How do you grip a surface that is greasy in one place and charged right beside it? That was the problem posed by a DUF493 domain-containing protein from Calditrichota. Its site combined leucines and phenylalanines, a strand with backbone groups open to hydrogen bonding, and helical residues of both charges.

The target sequence: MYKPEKIMIRLNNFMPNIEYPLQWKYSIIGRSLERIDKAVREVVDREYTLQFSHISSRGTYQSFILLVEVESEEMRESIFYDLKKHRDILHVL

The starting binder, a nanobody: QVQLVETGGGLVQAGGSLRLSCAASGNIDRILFNGWYRQAPGKQRELVAAIIDDGNPQYADSVQGRFTISRDNAKNAVYLQMNSLTPEDTAVYFCNALIRLRSGRRPQDVYWGQGTQVTVSS

Predicted complex (target, then binder):
């Protein structure tokens, strides 16, 4: 029996169990593409893509979407945690 | 392998204009993102203009309305038209890009140019 998080993905529409593997998106904020990409390479040991999303109003921060195939909830959460604690990642969702 | 080469920097008086160019060479399939960053002495590097593959530009507030980023996909080049320059625009300007290579073996990689100095005198 499990975690509300599995059920909560798209809960506005009743979401069933998450089936792995699947492509997962992380929203990442940092100071430059170079720093963000370096951080992602240190955390993710597989192929990924980054898509530019937004520049902050002062240009100090940029957001990118990280796309990576995750094989389990444990992998998905491990990537999230490792990104969140990385010194070059200012915010991750 | 890709190389980015910036040109167009120099000395200009306040109120003047400059056009920066950044040409990418190599086995390029697609340039997914171009950014222009700048770094003034003693300050952190900041992104001032960005453009993605579909051509929607974005700007930092400090340059909005004065700077225009554009791409020439046939030349694999990105440009920064800088108008109404002030001494606060003095910095080294760096172009970067997120590029997919024709080989198809790697999804994408990040490249930087060496930078070009822009100096705006009062």

Every statement about binding here rests on computed structures and outcomes, with nothing measured. Residues are numbered sequentially along each chain, without an antibody scheme. Each mutant was built on, and compared with, the best design so far, which I'll call the template.

## Mutant 1: position 33

Asparagine in place of Phe33, in the binder's CDR1 loop, was predicted to weaken binding. The ring had nestled against the target's Leu33, Phe52 and Phe64, and the mutant could not be placed with confidence. A small polar amide was probably a poor match for that greasy patch.

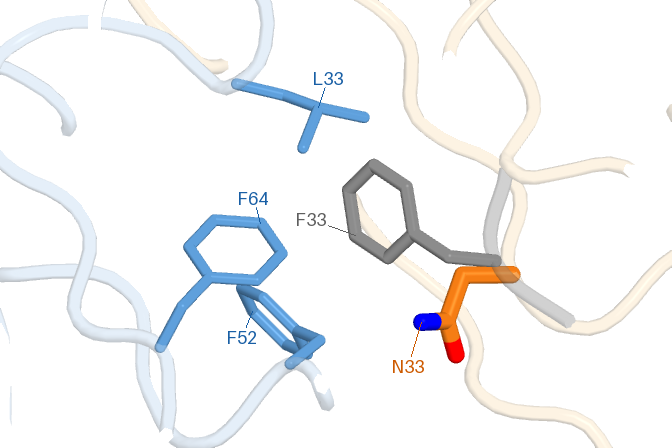
Asparagine (orange) in place of Phe33 (gray), overlaid on the template's pose, with target Leu33, Phe52 and Phe64 in blue. Throughout, dashed lines are the polar contacts of just the one model drawn; the discussion ignores those that don't recur across predictions.

## Mutant 2: positions 33 and 108

With serine in place of Phe33 and phenylalanine in place of Gln108, predicted affinity was lower. Gln108, in CDR3, had touched target Thr49 and hydrogen-bonded to the backbone of target Leu50. No reliable pose emerged, and losing either that amide or the CDR1 ring could have been responsible.

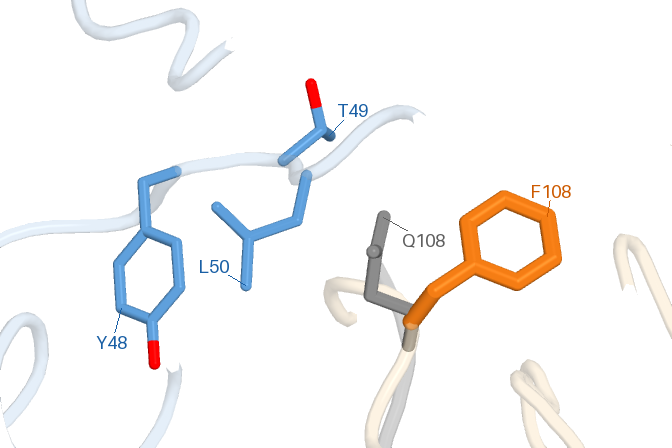
Phenylalanine in place of Gln108, overlaid on the template's pose, with target Tyr48, Thr49 and Leu50.

## Mutant 3: position 98

Serine in place of Leu98, in CDR3, lowered predicted affinity. The leucine had rested against the target's Leu33 and Leu50. The mutant's placement was uncertain, but serine was presumably too short and polar to cover them.

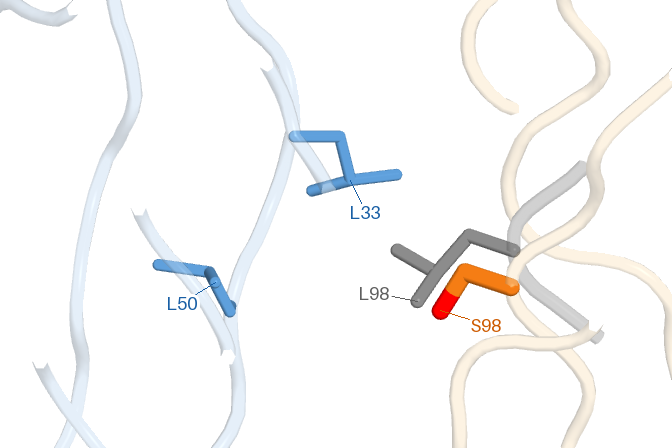
Serine in place of Leu98, with target Leu33 and Leu50.

## Mutant 4: position 96

Glycine in place of Asn96, in CDR3, left predicted affinity about the same, so the template stayed. Asparagine had only grazed target Leu33, and glycine made no consistent contact. Elsewhere, binder Trp112 lost its hydrogen bond to target Glu34, apparently at little net cost.

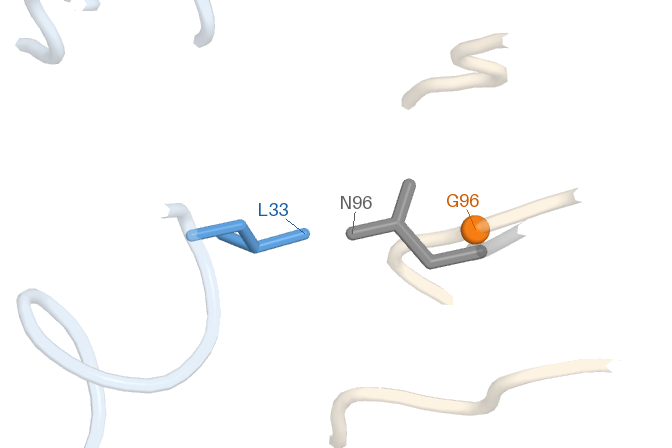
Glycine in place of Asn96, with target Leu33.

## Mutant 5: position 110

Phenylalanine in place of Val110, in CDR3, was predicted to weaken binding. Valine had fitted against the target's helical Leu33 and Asp37, whereas the mutant had no dependable pose. Both side chains are hydrophobic, so the trouble may have been the ring's bulk.

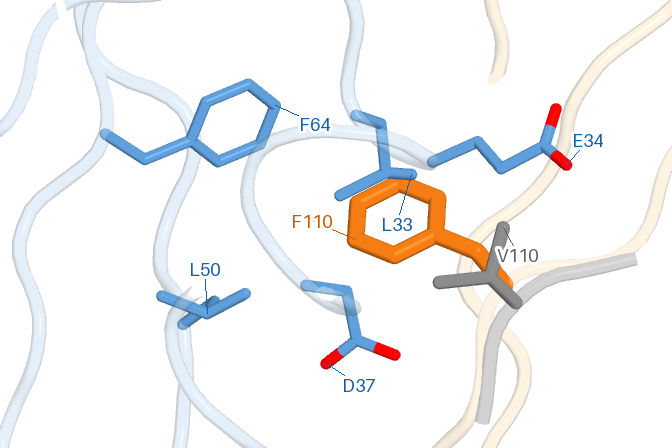
Phenylalanine in place of Val110, overlaid on the template's pose, with target Leu33, Glu34, Asp37, Leu50 and Phe64.

## Mutant 6: position 58

With glutamate in place of Gln58, in CDR2, predicted affinity was lower. Glutamine had lain against target His54 and hydrogen-bonded to the target backbone at Ser53 and Ile55. The new contacts were uncertain. Glutamate has nearly the same shape, but it is charged and its side chain cannot donate a hydrogen bond, which may have spoiled that pairing.

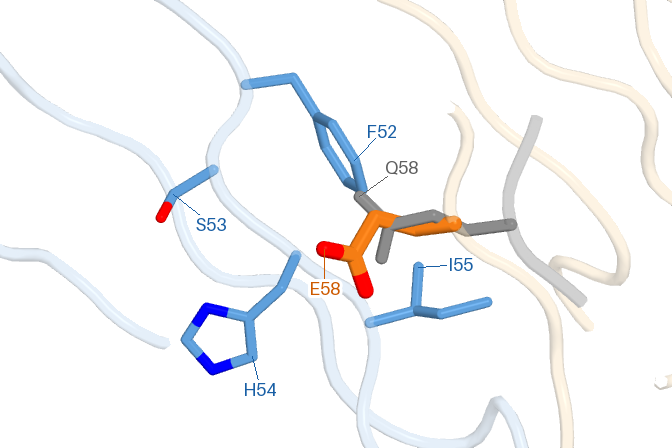
Glutamate in place of Gln58, with target Phe52, Ser53, His54 and Ile55.

## Mutant 7: position 52

Threonine in place of Ile52, in CDR2, was predicted to strengthen binding, and this mutant became the template. Both side chains leaned on the target's Phe52, so that contact did not explain the gain. Elsewhere, binder Asp109 no longer sat close to target Asp37, possibly easing a repulsion.

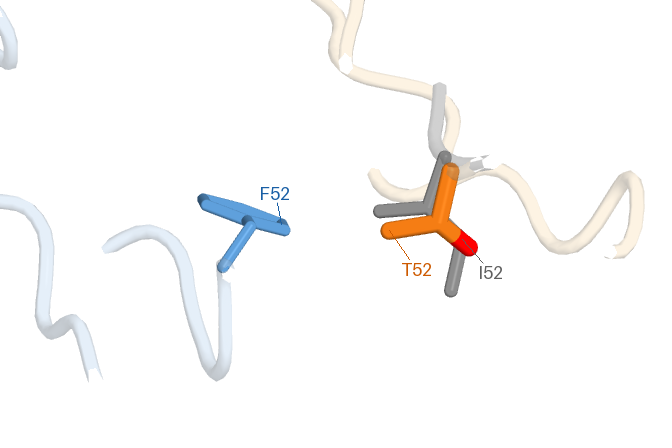
Threonine in place of Ile52, with target Phe52.

## Mutant 8: position 106

With glutamate in place of Arg106, in CDR3, predicted affinity was much lower. The arginine had pressed against target Arg41, positive beside positive, so you might have expected a negative charge to help. Instead, no convincing pose was found. Arginines can stack together, and perhaps their packing outweighed the repulsion.

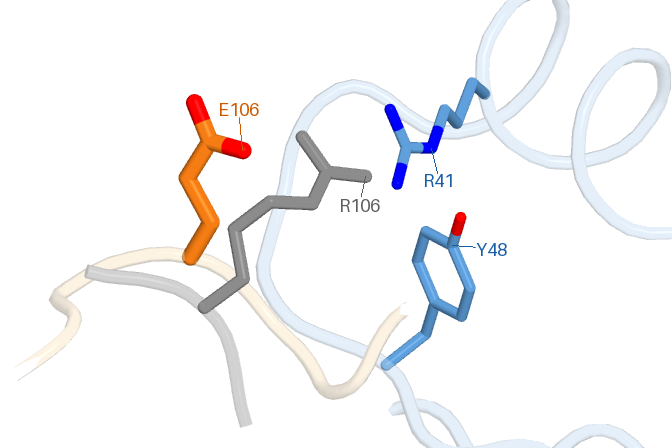
Glutamate in place of Arg106, overlaid on the template's pose, with target Arg41 and Tyr48.

## Mutant 9: positions 106 and 109

Lysine in place of Arg106, together with threonine in place of Asp109, was predicted to weaken binding greatly. Both original CDR3 residues had engaged target Arg41, the arginine by packing and the aspartate through a salt bridge. Keeping a positive charge at 106 was not enough to preserve a reliable pose, though the two mutations' effects could not be separated.

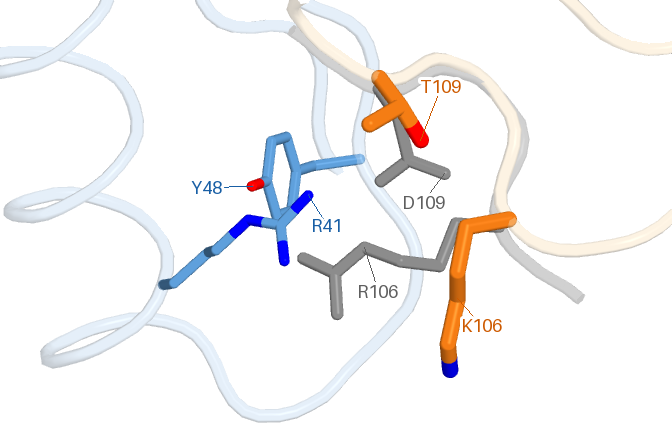
Lysine in place of Arg106 and threonine in place of Asp109, with target Arg41 and Tyr48.

## Mutant 10: positions 97 and 107

With tyrosine in place of Ala97 and serine in place of Pro107, both in CDR3, predicted affinity was higher, and both entered the template. Tyrosine, like alanine, merely brushed target Leu33. Proline had rested on target Glu47 and Thr49, while serine just reached Glu47. Binder Gln108 also lost packing against target Leu50, and binder Asp109 again sat near target Asp37. These contacts did not explain the gain, and neither mutation could be credited alone.

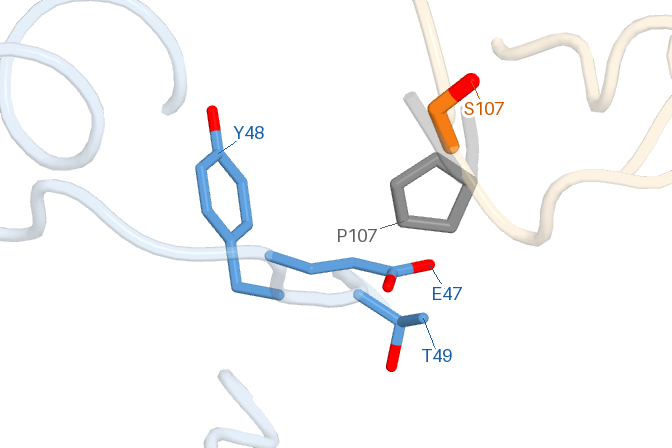
Serine in place of Pro107, with target Glu47, Tyr48 and Thr49.

## Mutant 11: position 108

Threonine in place of Gln108 was predicted to weaken binding sharply. It kept the contact with target Thr49 but lost the hydrogen bond to the backbone of target Leu50, probably for lack of reach. A new bond from binder Ser107 to the backbone of target Tyr48 did not compensate.

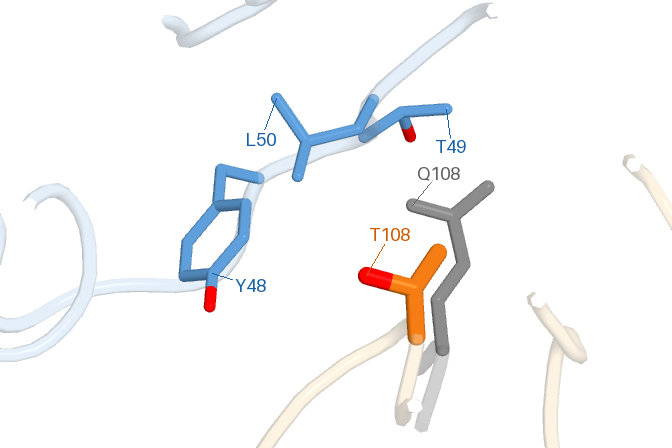
Threonine in place of Gln108, with target Tyr48, Thr49 and Leu50.

## Mutant 12: positions 58 and 97

Asparagine in place of Gln58 and alanine in place of Tyr97 gave much lower predicted affinity. In this template, the glutamine had touched target Phe52, His54 and Ile55 while keeping its backbone hydrogen bonds. The mutant's pose was unresolved. Asparagine, one carbon shorter, may have fallen short of the strand, although the return to alanine could also have contributed.

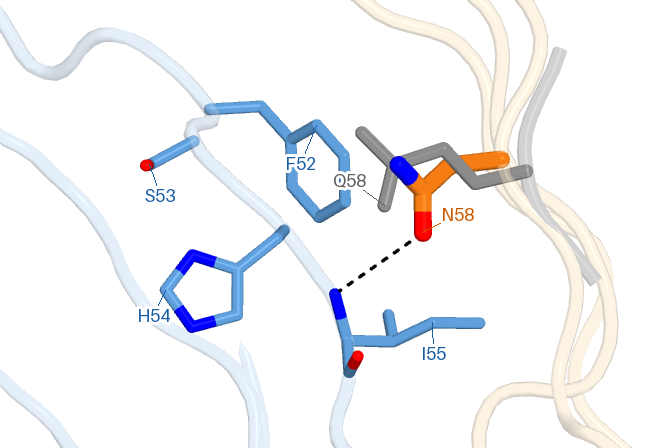
Asparagine in place of Gln58, with target Phe52, Ser53, His54 and Ile55.

## Mutant 13: positions 33 and 58

Leucine in place of Phe33, with arginine in place of Gln58, was predicted to weaken binding severely. Gone were the ring that had met target Leu33 and Phe52 and the amide that had bonded to the strand, and no trustworthy pose remained. Leucine may have covered the patch less well, or arginine may have been too long and charged.

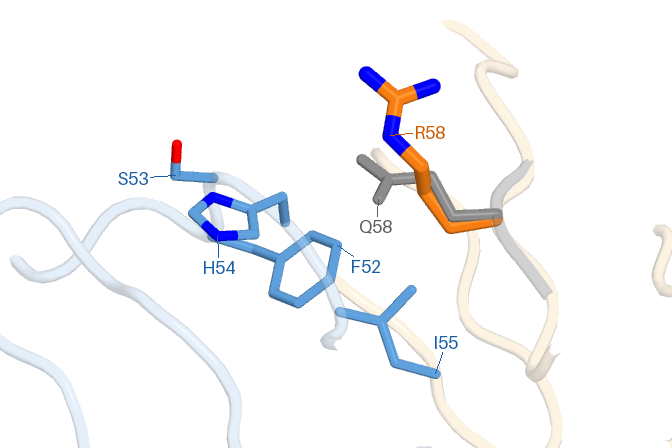
Arginine in place of Gln58, overlaid on the template's pose, with target Phe52, Ser53, His54 and Ile55.

## Mutant 14: positions 59 and 109

With methionine in place of Tyr59 and glutamine in place of Asp109, predicted affinity was lower. Position 59, in CDR2, only skimmed target Ile55 before and after. At 109, the salt bridge to target Arg41 gave way to a glancing contact. Losing that charge pair seemed the likelier cause, but it was not tested alone.

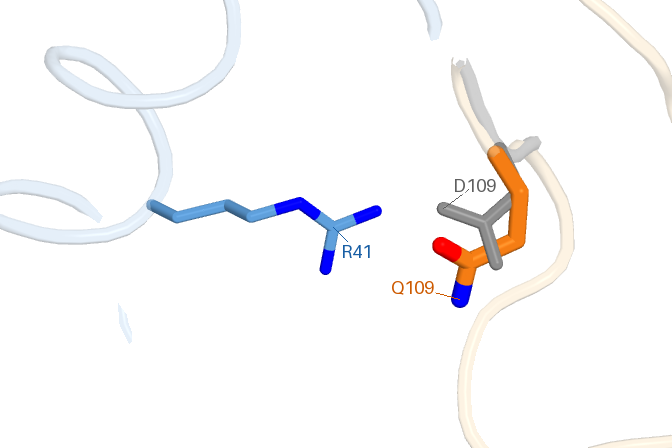
Glutamine in place of Asp109, with target Arg41.

## Mutant 15: positions 33 and 58

Tyrosine in place of Phe33 and lysine in place of Gln58 made predicted affinity far lower. The complex could not be modelled confidently. Tyrosine added a hydroxyl to the ring that had faced the target's hydrophobic patch, and lysine's side chain could not accept a hydrogen bond from the strand. Either might have mattered.

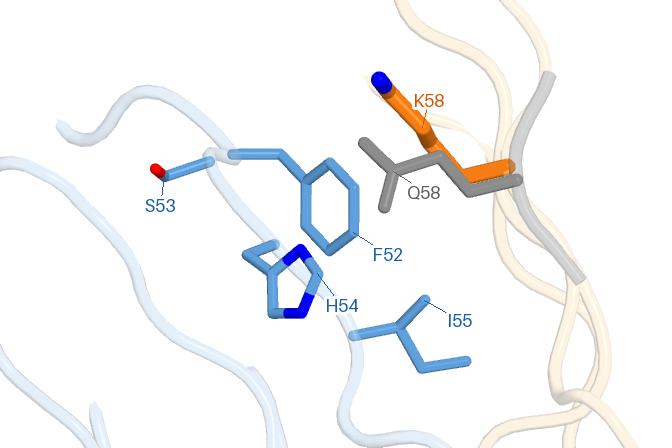
Lysine in place of Gln58, with target Phe52, Ser53, His54 and Ile55.

## Mutant 16: position 96

Threonine in place of Asn96 was predicted to strengthen binding, and it was kept. Threonine settled against target Leu33, which asparagine had scarcely reached, while binder Leu98 gave up its own contact there. Since glycine had changed little, the gain probably came from adding a compact, branched side chain rather than from removing the amide.

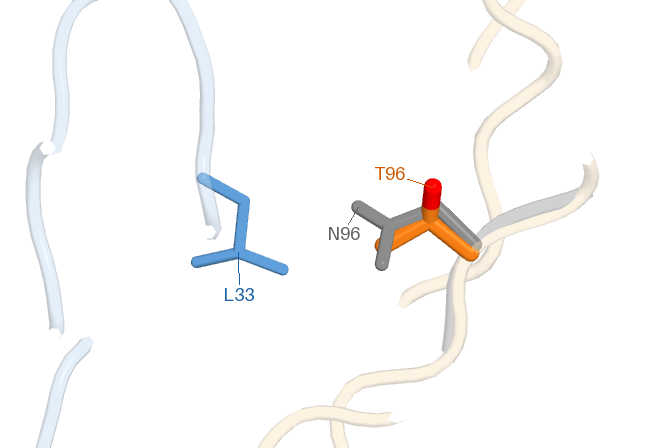
Threonine in place of Asn96, with target Leu33.

## What the predictions favored

That last mutant was the best design overall: QVQLVETGGGLVQAGGSLRLSCAASGNIDRILFNGWYRQAPGKQRELVAAITDDGNPQYADSVQGRFTISRDNAKNAVYLQMNSLTPEDTAVYFCTYLIRLRSGRRSQDVYWGQGTQVTVSS

It carried threonine in place of Ile52 and of Asn96, tyrosine in place of Ala97, and serine in place of Pro107. Its predicted affinity was far higher than the starting nanobody's, and its interface was modelled with confidence, with binder Ser107 now hydrogen-bonded to target Glu47.

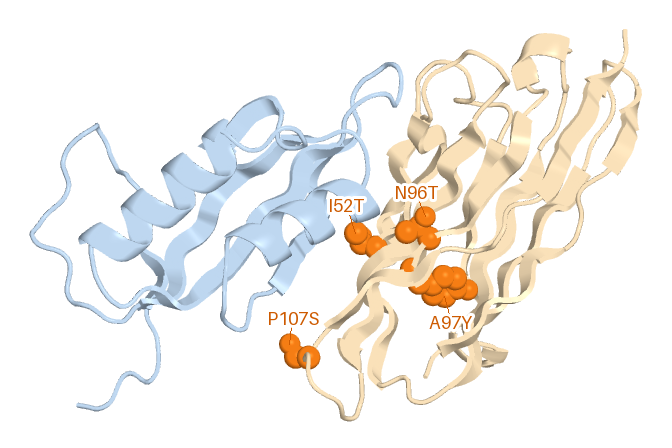
The final complex, with the target pale blue, the binder pale orange and the mutated side chains as orange spheres.

So what did this target want? Around its hydrophobic patch, the predictions favored a binder with phenylalanine at 33, leucine at 98, valine at 110 and compact threonines at 52 and 96. Along its backbone they favored glutamines at 58 and 108, and beside its Arg41, arginine at 106 and probably aspartate at 109. Binder Tyr97 and Ser107 were supported only as a pair. The binder's framework also made contacts, including through Tyr37, Gln44, Leu47, Asp61 and Trp112, though none of these was varied.

The predictions argued against small polar residues at binder positions 33 and 98, a bulky ring at 110, a negative charge at 58 or 106, and a shorter side chain at 108. Where a glutamine already reached the target's backbone, they favored keeping it.